The target was a MafI family immunity protein: MYISEVKAELLRLLADSPIASPDVIELVREFVHVGEEGLAFDTLCSSIHEDDLPISRSFYERLVAIAPEVGMEESLDGLEELVREH

The starting nanobody, numbered sequentially along its chain, was: QVQLVESGGGLVQPGGSLRLSCAASGFISSYNMMGWYRQAPGKQRELVARFINEDYGVYADSVKGRFTISGDNAKNTVYLQMNSLKPEDTAVYYCNALEQSSPFGTVIGNYWGQGTQVTVSS

Modelled complex:
């Protein structure tokens, strides 16, 4: 996957996420824009995890798909438990 | 309450250097990320640098290789060393701190300094 595709998917994941904090949203955007895709992904995942935000199965699968592209598979820890099937 | 005190701005010639300091007090949490933003007249405020840890900082492309962010955890202080200054670096520089409930977790506070003017002109 090209880096421009990774950046675009990270921004789409952020927009589709349950994150409501404007400060977290802006921090993730800033990390993407300055080429810190790994920090962006970790911040996105950590915010979801720490706030116990529910996510869909399809959203989780998108996180799993991009994690190796940004080298941050460990950021997924605990997120599958937040998946809601309904 | 949380206060951020900036210092070190001023007038310099192109190619000159400045060192900005920002000291923070009053955090509730031990988790925070401090950084520097700047705003030139008529432009949006932009990230300059963010301190991640003693080994790593994040920089805007426009300042990479010229600016260095560093921190002193014992004093809750971050510094911005600005070398090879250019006229386009002219702006008000703001210290920012994001206070978090846990590492990369919920932001429980977003604090800004008063700003310090940096002017680069011949």
């Amino acid at each position: 996957m090209y880096i421009s595709e990774v950046k675009a998917e990270l921004l789409r994941l952020l927009a589709d996420s349950p994150i409501a904090s404007p400060d977290v949203i802006e921090l993730v955007r800033e990390f993407v824009h300055v080429g810190e895709e790994g920090l962006a992904f970790d911040t996105l995942c950590s915010s979801i995890h720490e706030d116990d935000l529910p996510i869909s199965r399809s959203f989780y699968e998108r996180l799993v798909a991009i994690a190796p592209e940004v080298g941050m598979e460990e950021s997924l820890d605990g997120l599958e438990e937040l998946v809601r099937e309904h | 309450q949380v206060q951020l005190v900036e210092s070190g701005g001023g007038l310099v010639q192109p190619g000159g250097s400045l060192r900005l300091s920002c000291a923070a007090s009053g955090f509730i949490s031990s988790y925070n990320m401090m950084g520097w933003y700047r705003q030139a007249p008529g432009k949006q405020r932009e990230l300059v640098a963010r301190f991640i840890n003693e080994d790593y900082g994040v920089y805007a492309d426009s300042v990479k290789g010229r600016f260095t962010i560093s921190g002193d955890n014992a004093k809750n202080t971050v510094y911005l060393q600005m070398n090879s200054l250019k006229p386009e670096d002219t702006a008000v520089y703001y210290c920012n701190a994001l206070e978090q409930s846990s590492p990369f977790g919920t932001v429980i506070g977003n604090y800004w300094g008063q700003g310090t003017q940096v002017t680069v002109s011949s």

All the structures and binding effects described here were predicted by computer, and none was measured.

The first candidate changed phenylalanine 104 to leucine, glycine 105 to arginine and asparagine 110 to tyrosine, all in CDR3. Predicted binding was sharply reduced. Phe104 had rested against the target's Leu39 and Thr43, and Asn110 had hydrogen-bonded to its Asp23. The variant had no reliable pose, leaving the cause unclear.

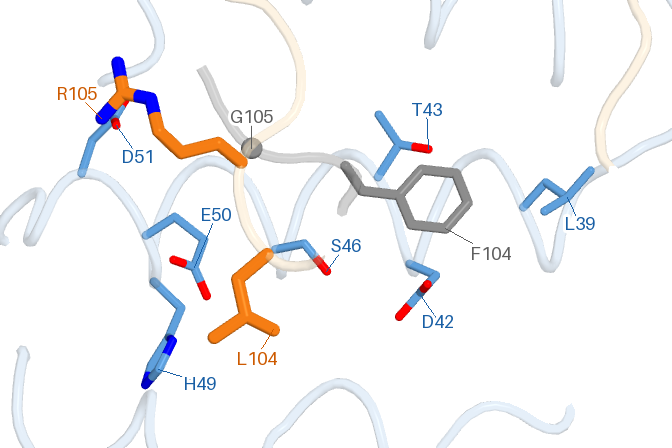
Leucine 104 and arginine 105 are overlaid on the earlier pose near target Leu39, Thr43 and Glu50, with old side chains gray, new ones orange and target residues blue. The close-ups each come from a single predicted structure, whose polar contacts are dashed; only those that persist from model to model count as bonds in the text.

Changing glutamine 100 to methionine in CDR3 gave a better predicted binder, which became the current lead. Neither side chain touched the target steadily, so the effect may have been indirect. The loop's hydrogen bonds rearranged: Ser101 replaced Ser102 at target Glu50, Thr106 switched from target Asp51 to Ser47, and the Phe104 backbone reached target Ser46.

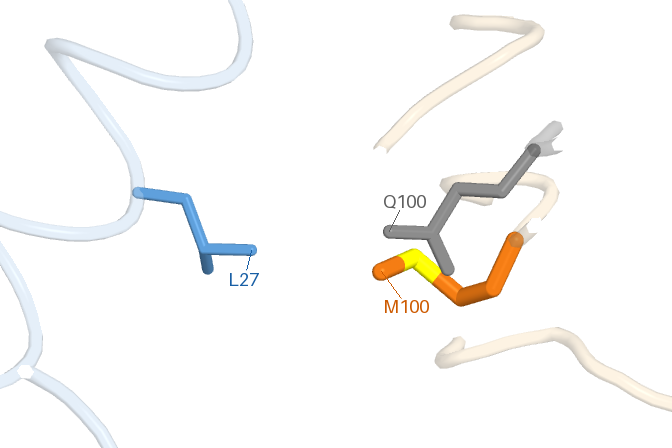
Glutamine 100 to methionine is shown beside target Leu27.

Next came arginine 50 to asparagine in CDR2, with threonine 106 to asparagine. This candidate came out far behind in the prediction. Arg50 had only grazed the target's Leu27 and Glu30, while Thr106 had sat against its Ser47 and Glu50. With no dependable pose, neither substitution could be singled out.

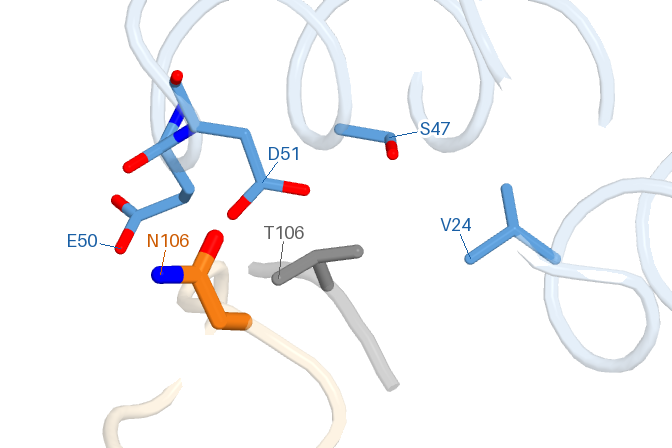
Threonine 106 to asparagine is overlaid on the earlier pose near target Ser47, Glu50 and Asp51.

Tyrosine 56 to lysine, in CDR2, left predicted binding essentially unchanged, and Tyr56 stayed. The tyrosine had packed against and hydrogen-bonded to the target's Glu36, whereas lysine formed a salt bridge with it, apparently an even trade.

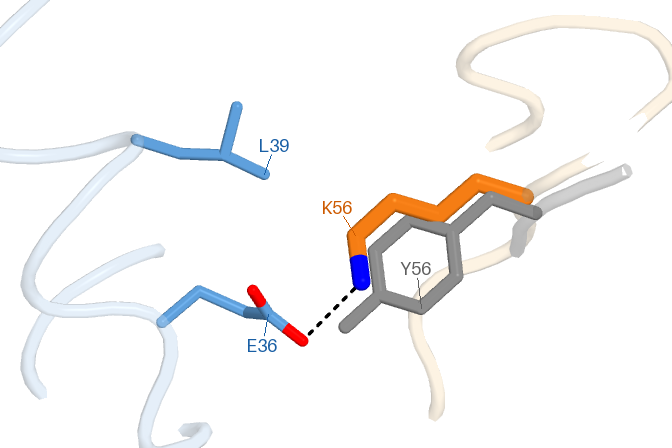
Tyrosine 56 to lysine is shown with target Glu36 and Leu39.

The next candidate combined valine 58 to histidine in CDR2 with leucine 98 to phenylalanine and asparagine 110 to serine in CDR3. Predicted affinity was higher, making this the current lead. Val58 had lain against the target's Val34 and Glu36; histidine met its Phe31 and Val34 and hydrogen-bonded to its Glu30. Phe98 extended leucine's contact with target Leu27 to Asp23 and Glu26, and Ser110 kept the bond to Asp23. The binder's Met100 and Val107 also settled onto Leu27. Broader coverage of this helix plausibly helped, though the contributions were not separated.

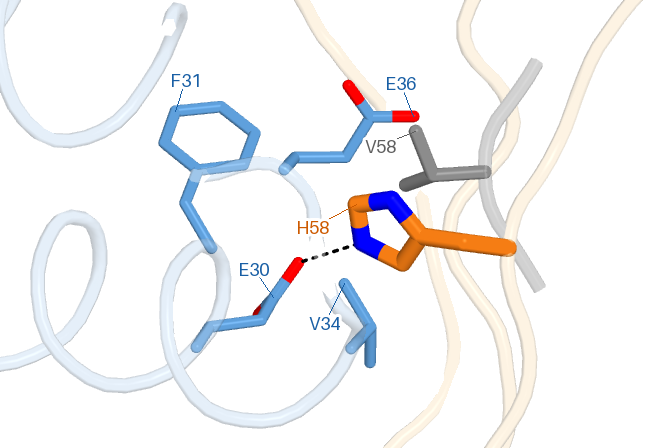
Valine 58 to histidine is shown among target Glu30, Phe31, Val34 and Glu36.

With arginine 50 to lysine and threonine 106 to tyrosine, the nanobody was predicted to bind much worse. In the current lead, Arg50 formed a salt bridge with the target's Glu30, and Thr106 lay against its Ser47 and Glu50. No credible pose emerged. Lysine's shorter reach or tyrosine's bulk could have been responsible.

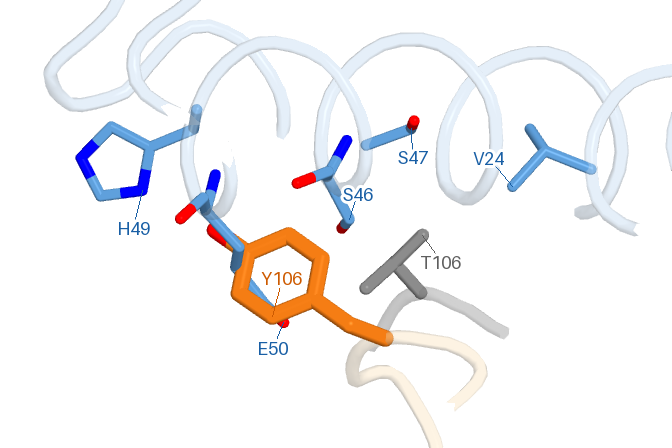
Threonine 106 to tyrosine is overlaid on the earlier pose near target Ser46, Ser47 and Glu50.

Phenylalanine 104 to leucine, now alone, made no real difference to predicted affinity and was not kept. Packing against the target's Leu39 disappeared, but the backbone hydrogen bond to its Ser46 survived. The ring seemed dispensable, hinting that the first candidate had suffered from its other substitutions.

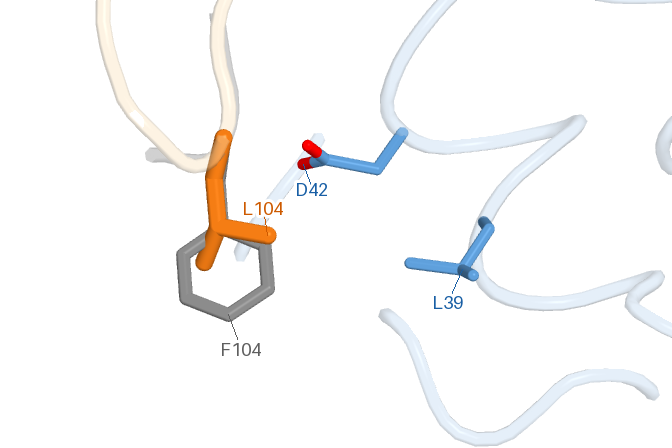
Phenylalanine 104 to leucine is shown near target Leu39 and Asp42.

Reverting phenylalanine 98 to leucine produced a far poorer predicted binder. Leucine still touched the target's Asp23 and Leu27 but no longer reached its Glu26. The broad aromatic ring probably covered this stretch of helix more completely.

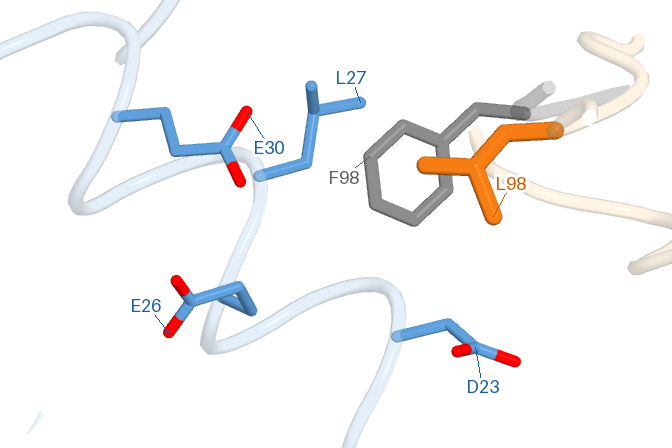
Phenylalanine 98 to leucine is shown against target Asp23, Glu26 and Leu27.

After glycine 109 to serine in CDR3, predicted binding was about the same, and the current lead stood. Both residues merely brushed the target's Asp23. The neighboring Ser110 gained a backbone hydrogen bond to that aspartate, with no evident benefit.

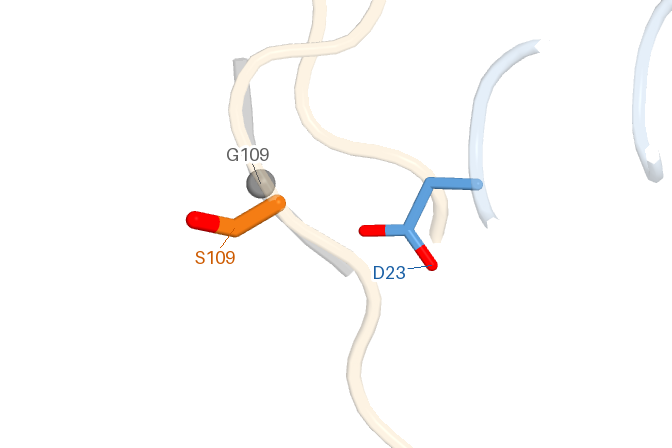
Glycine 109 to serine is shown beside target Asp23.

Another candidate carried tyrosine 56 to aspartate, histidine 58 to valine and threonine 106 to asparagine. Predicted affinity was much lower. Asp56 lost contact with the target's Glu36, as like charges might, and Val58 gave up the bond to its Glu30. The binder's Met33 and Val107 also left target Leu27. Asn106 made hydrogen bonds to the target's Ser47, Glu50 and Asp51, but these did not rescue the combination.

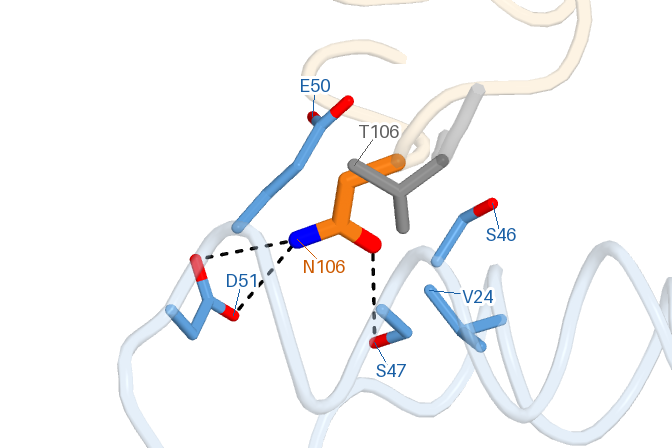
Threonine 106 to asparagine is shown with target Ser47, Glu50 and Asp51.

Pairing phenylalanine 104 to tyrosine with threonine 106 to glycine put the design well behind in the prediction, by a large margin. The original residues had touched the target's Leu39, Ser46, Ser47 and Glu50. Glycine may have removed packing and loosened the loop, but without a trustworthy pose this remained conjecture.

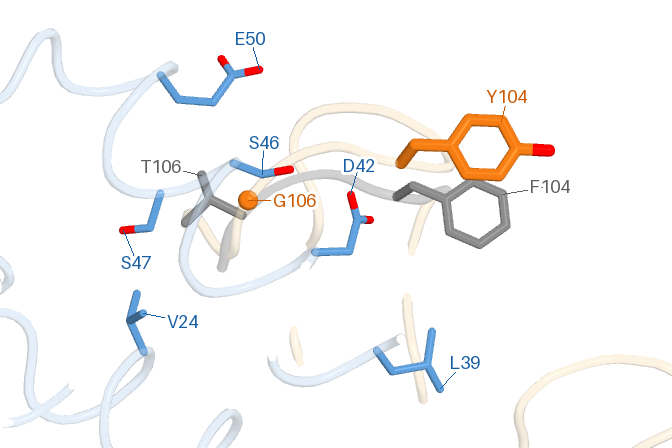
Phenylalanine 104 to tyrosine and threonine 106 to glycine are shown near target Leu39, Ser47 and Glu50.

Arginine 50 to leucine, by itself, greatly reduced predicted binding. The salt bridge to the target's Glu30 vanished, and leucine scarcely reached its Phe31. The binder's Leu47 and His58 lost their contacts with Glu30 too, suggesting that arginine's long, charged side chain held this region together.

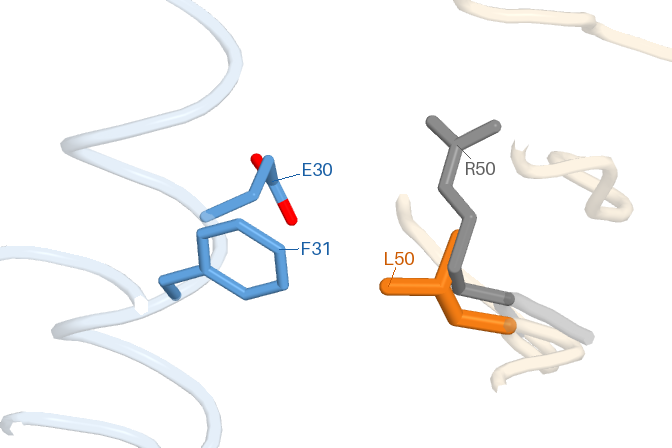
Arginine 50 to leucine is shown with target Glu30 and Phe31.

Methionine 33 to phenylalanine in CDR1, together with tyrosine 56 to lysine, came out ahead in the prediction and became the current lead. Met33 had touched the target's Leu27 and Phe31, while the new ring lay against its Phe31 and Leu39. Lys56 again formed a salt bridge with target Glu36, and His58 moved its hydrogen bonding from target Glu30 to Glu36 and the Val34 backbone. Since lysine alone had been neutral in an earlier design, the ring's hydrophobic fit was the likelier cause, though it was never tested alone.

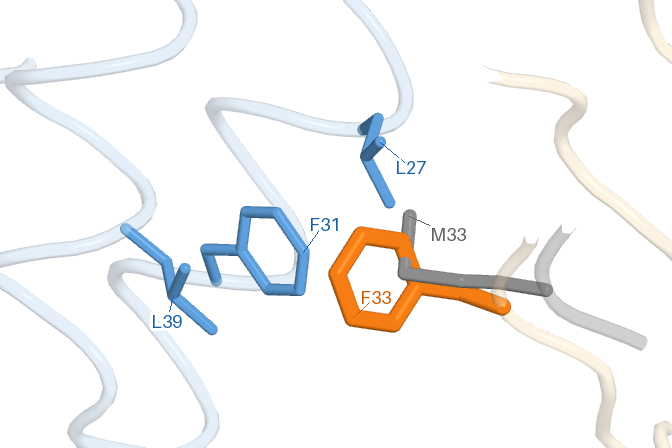
Methionine 33 to phenylalanine is shown among target Leu27, Phe31 and Leu39.

Glycine 105 to asparagine lowered predicted affinity. Glycine had hardly touched the target, whereas asparagine hydrogen-bonded to its Asp42. However, the binder's Phe104 shifted from Asp42 to target Glu50, so the added side chain may have disturbed a loop shape that glycine allowed.

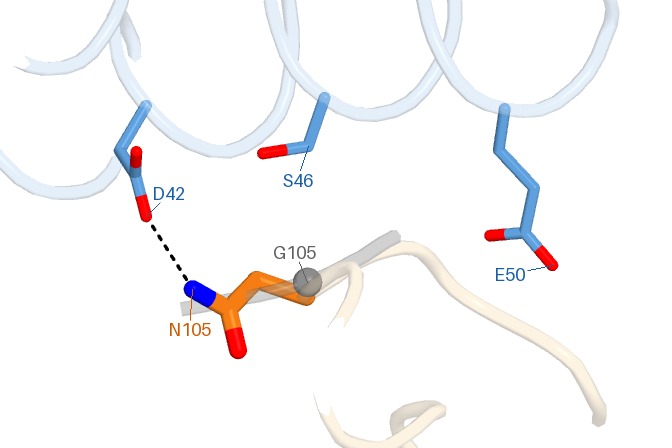
Glycine 105 to asparagine is shown near target Asp42, Ser46 and Glu50.

A candidate with arginine 50 to tyrosine, lysine 56 to arginine and threonine 106 to serine was predicted to bind far worse. It replaced the partners of the target's Glu30, Glu36 and the Ser46 to Glu50 patch, and yielded no convincing pose. Losing Arg50 was a plausible cause, given the leucine result.

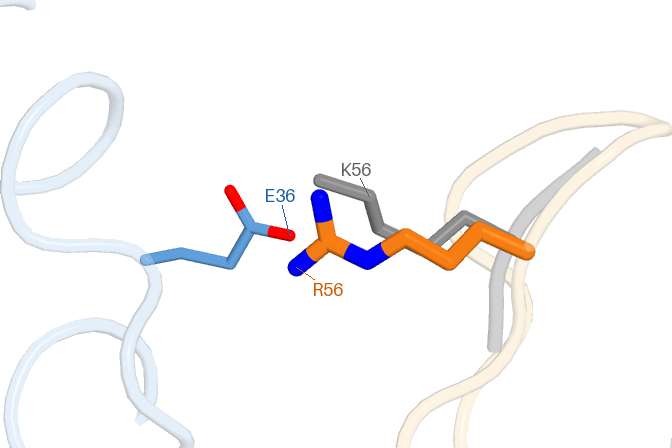
Lysine 56 to arginine is overlaid on the earlier pose beside target Glu36.

Serine 101 to isoleucine, in CDR3, made a poorer predicted binder. Serine had hydrogen-bonded to the target's Glu50, which isoleucine, lacking a hydroxyl, only skimmed. The binder's Arg50 and Phe98 also lost some packing, so the cost may have spread beyond that bond.

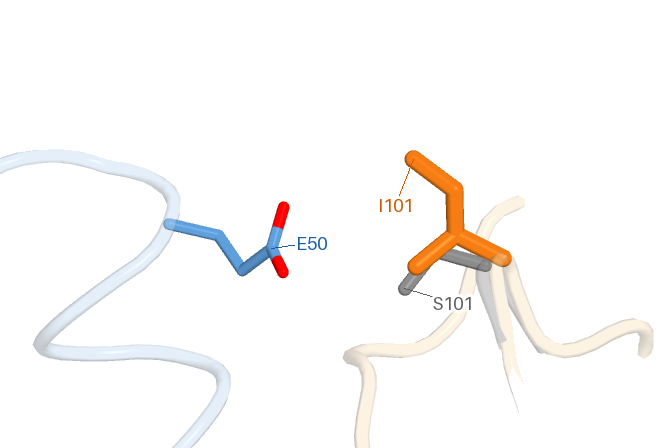
Serine 101 to isoleucine is shown beside target Glu50.

The best design overall carried Phe33, Lys56, His58, Phe98, Met100 and Ser110, and its predicted binding was greatly improved over the start: QVQLVESGGGLVQPGGSLRLSCAASGFISSYNFMGWYRQAPGKQRELVARFINEDKGHYADSVKGRFTISGDNAKNTVYLQMNSLKPEDTAVYYCNAFEMSSPFGTVIGSYWGQGTQVTVSS

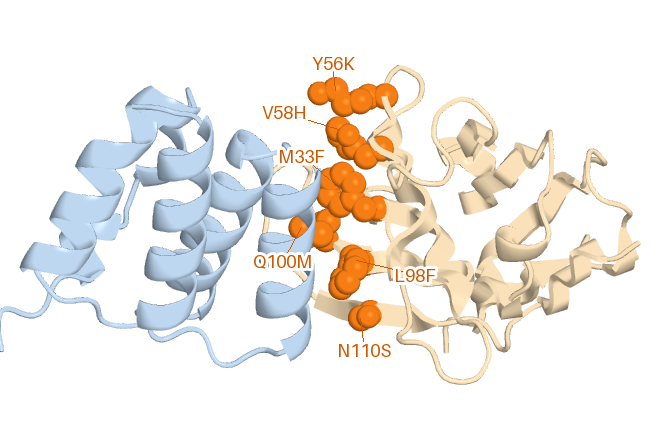
The final complex is shown with the target pale blue, the binder pale orange and the side chains that differ from the start as orange spheres.

Against this acidic, largely helical surface, the predictions favored polar and positive partners around a hydrophobic center. The clearest preferences were arginine at binder position 50, facing target Glu30, and phenylalanine at 98, covering target Asp23, Glu26 and Leu27. The binder's Met100 and Val107 also covered Leu27, while its Phe33 and Ile52 served the target's Phe31 and Leu39 patch. Framework Tyr37 and Leu47 supported target Glu30, and Arg45 paired with target Glu26.

Target Glu36 accepted lysine or tyrosine at binder position 56, with His58 alongside. In CDR3, the predictions favored a hydrogen-bonding serine at 101 and glycine at 105, and tolerated leucine at 104 and serine at 109. They argued against replacing Arg50, shrinking Phe98 or making position 101 hydrophobic. Aspartate at 56 and replacements for Thr106 also looked risky, although these appeared only in combinations.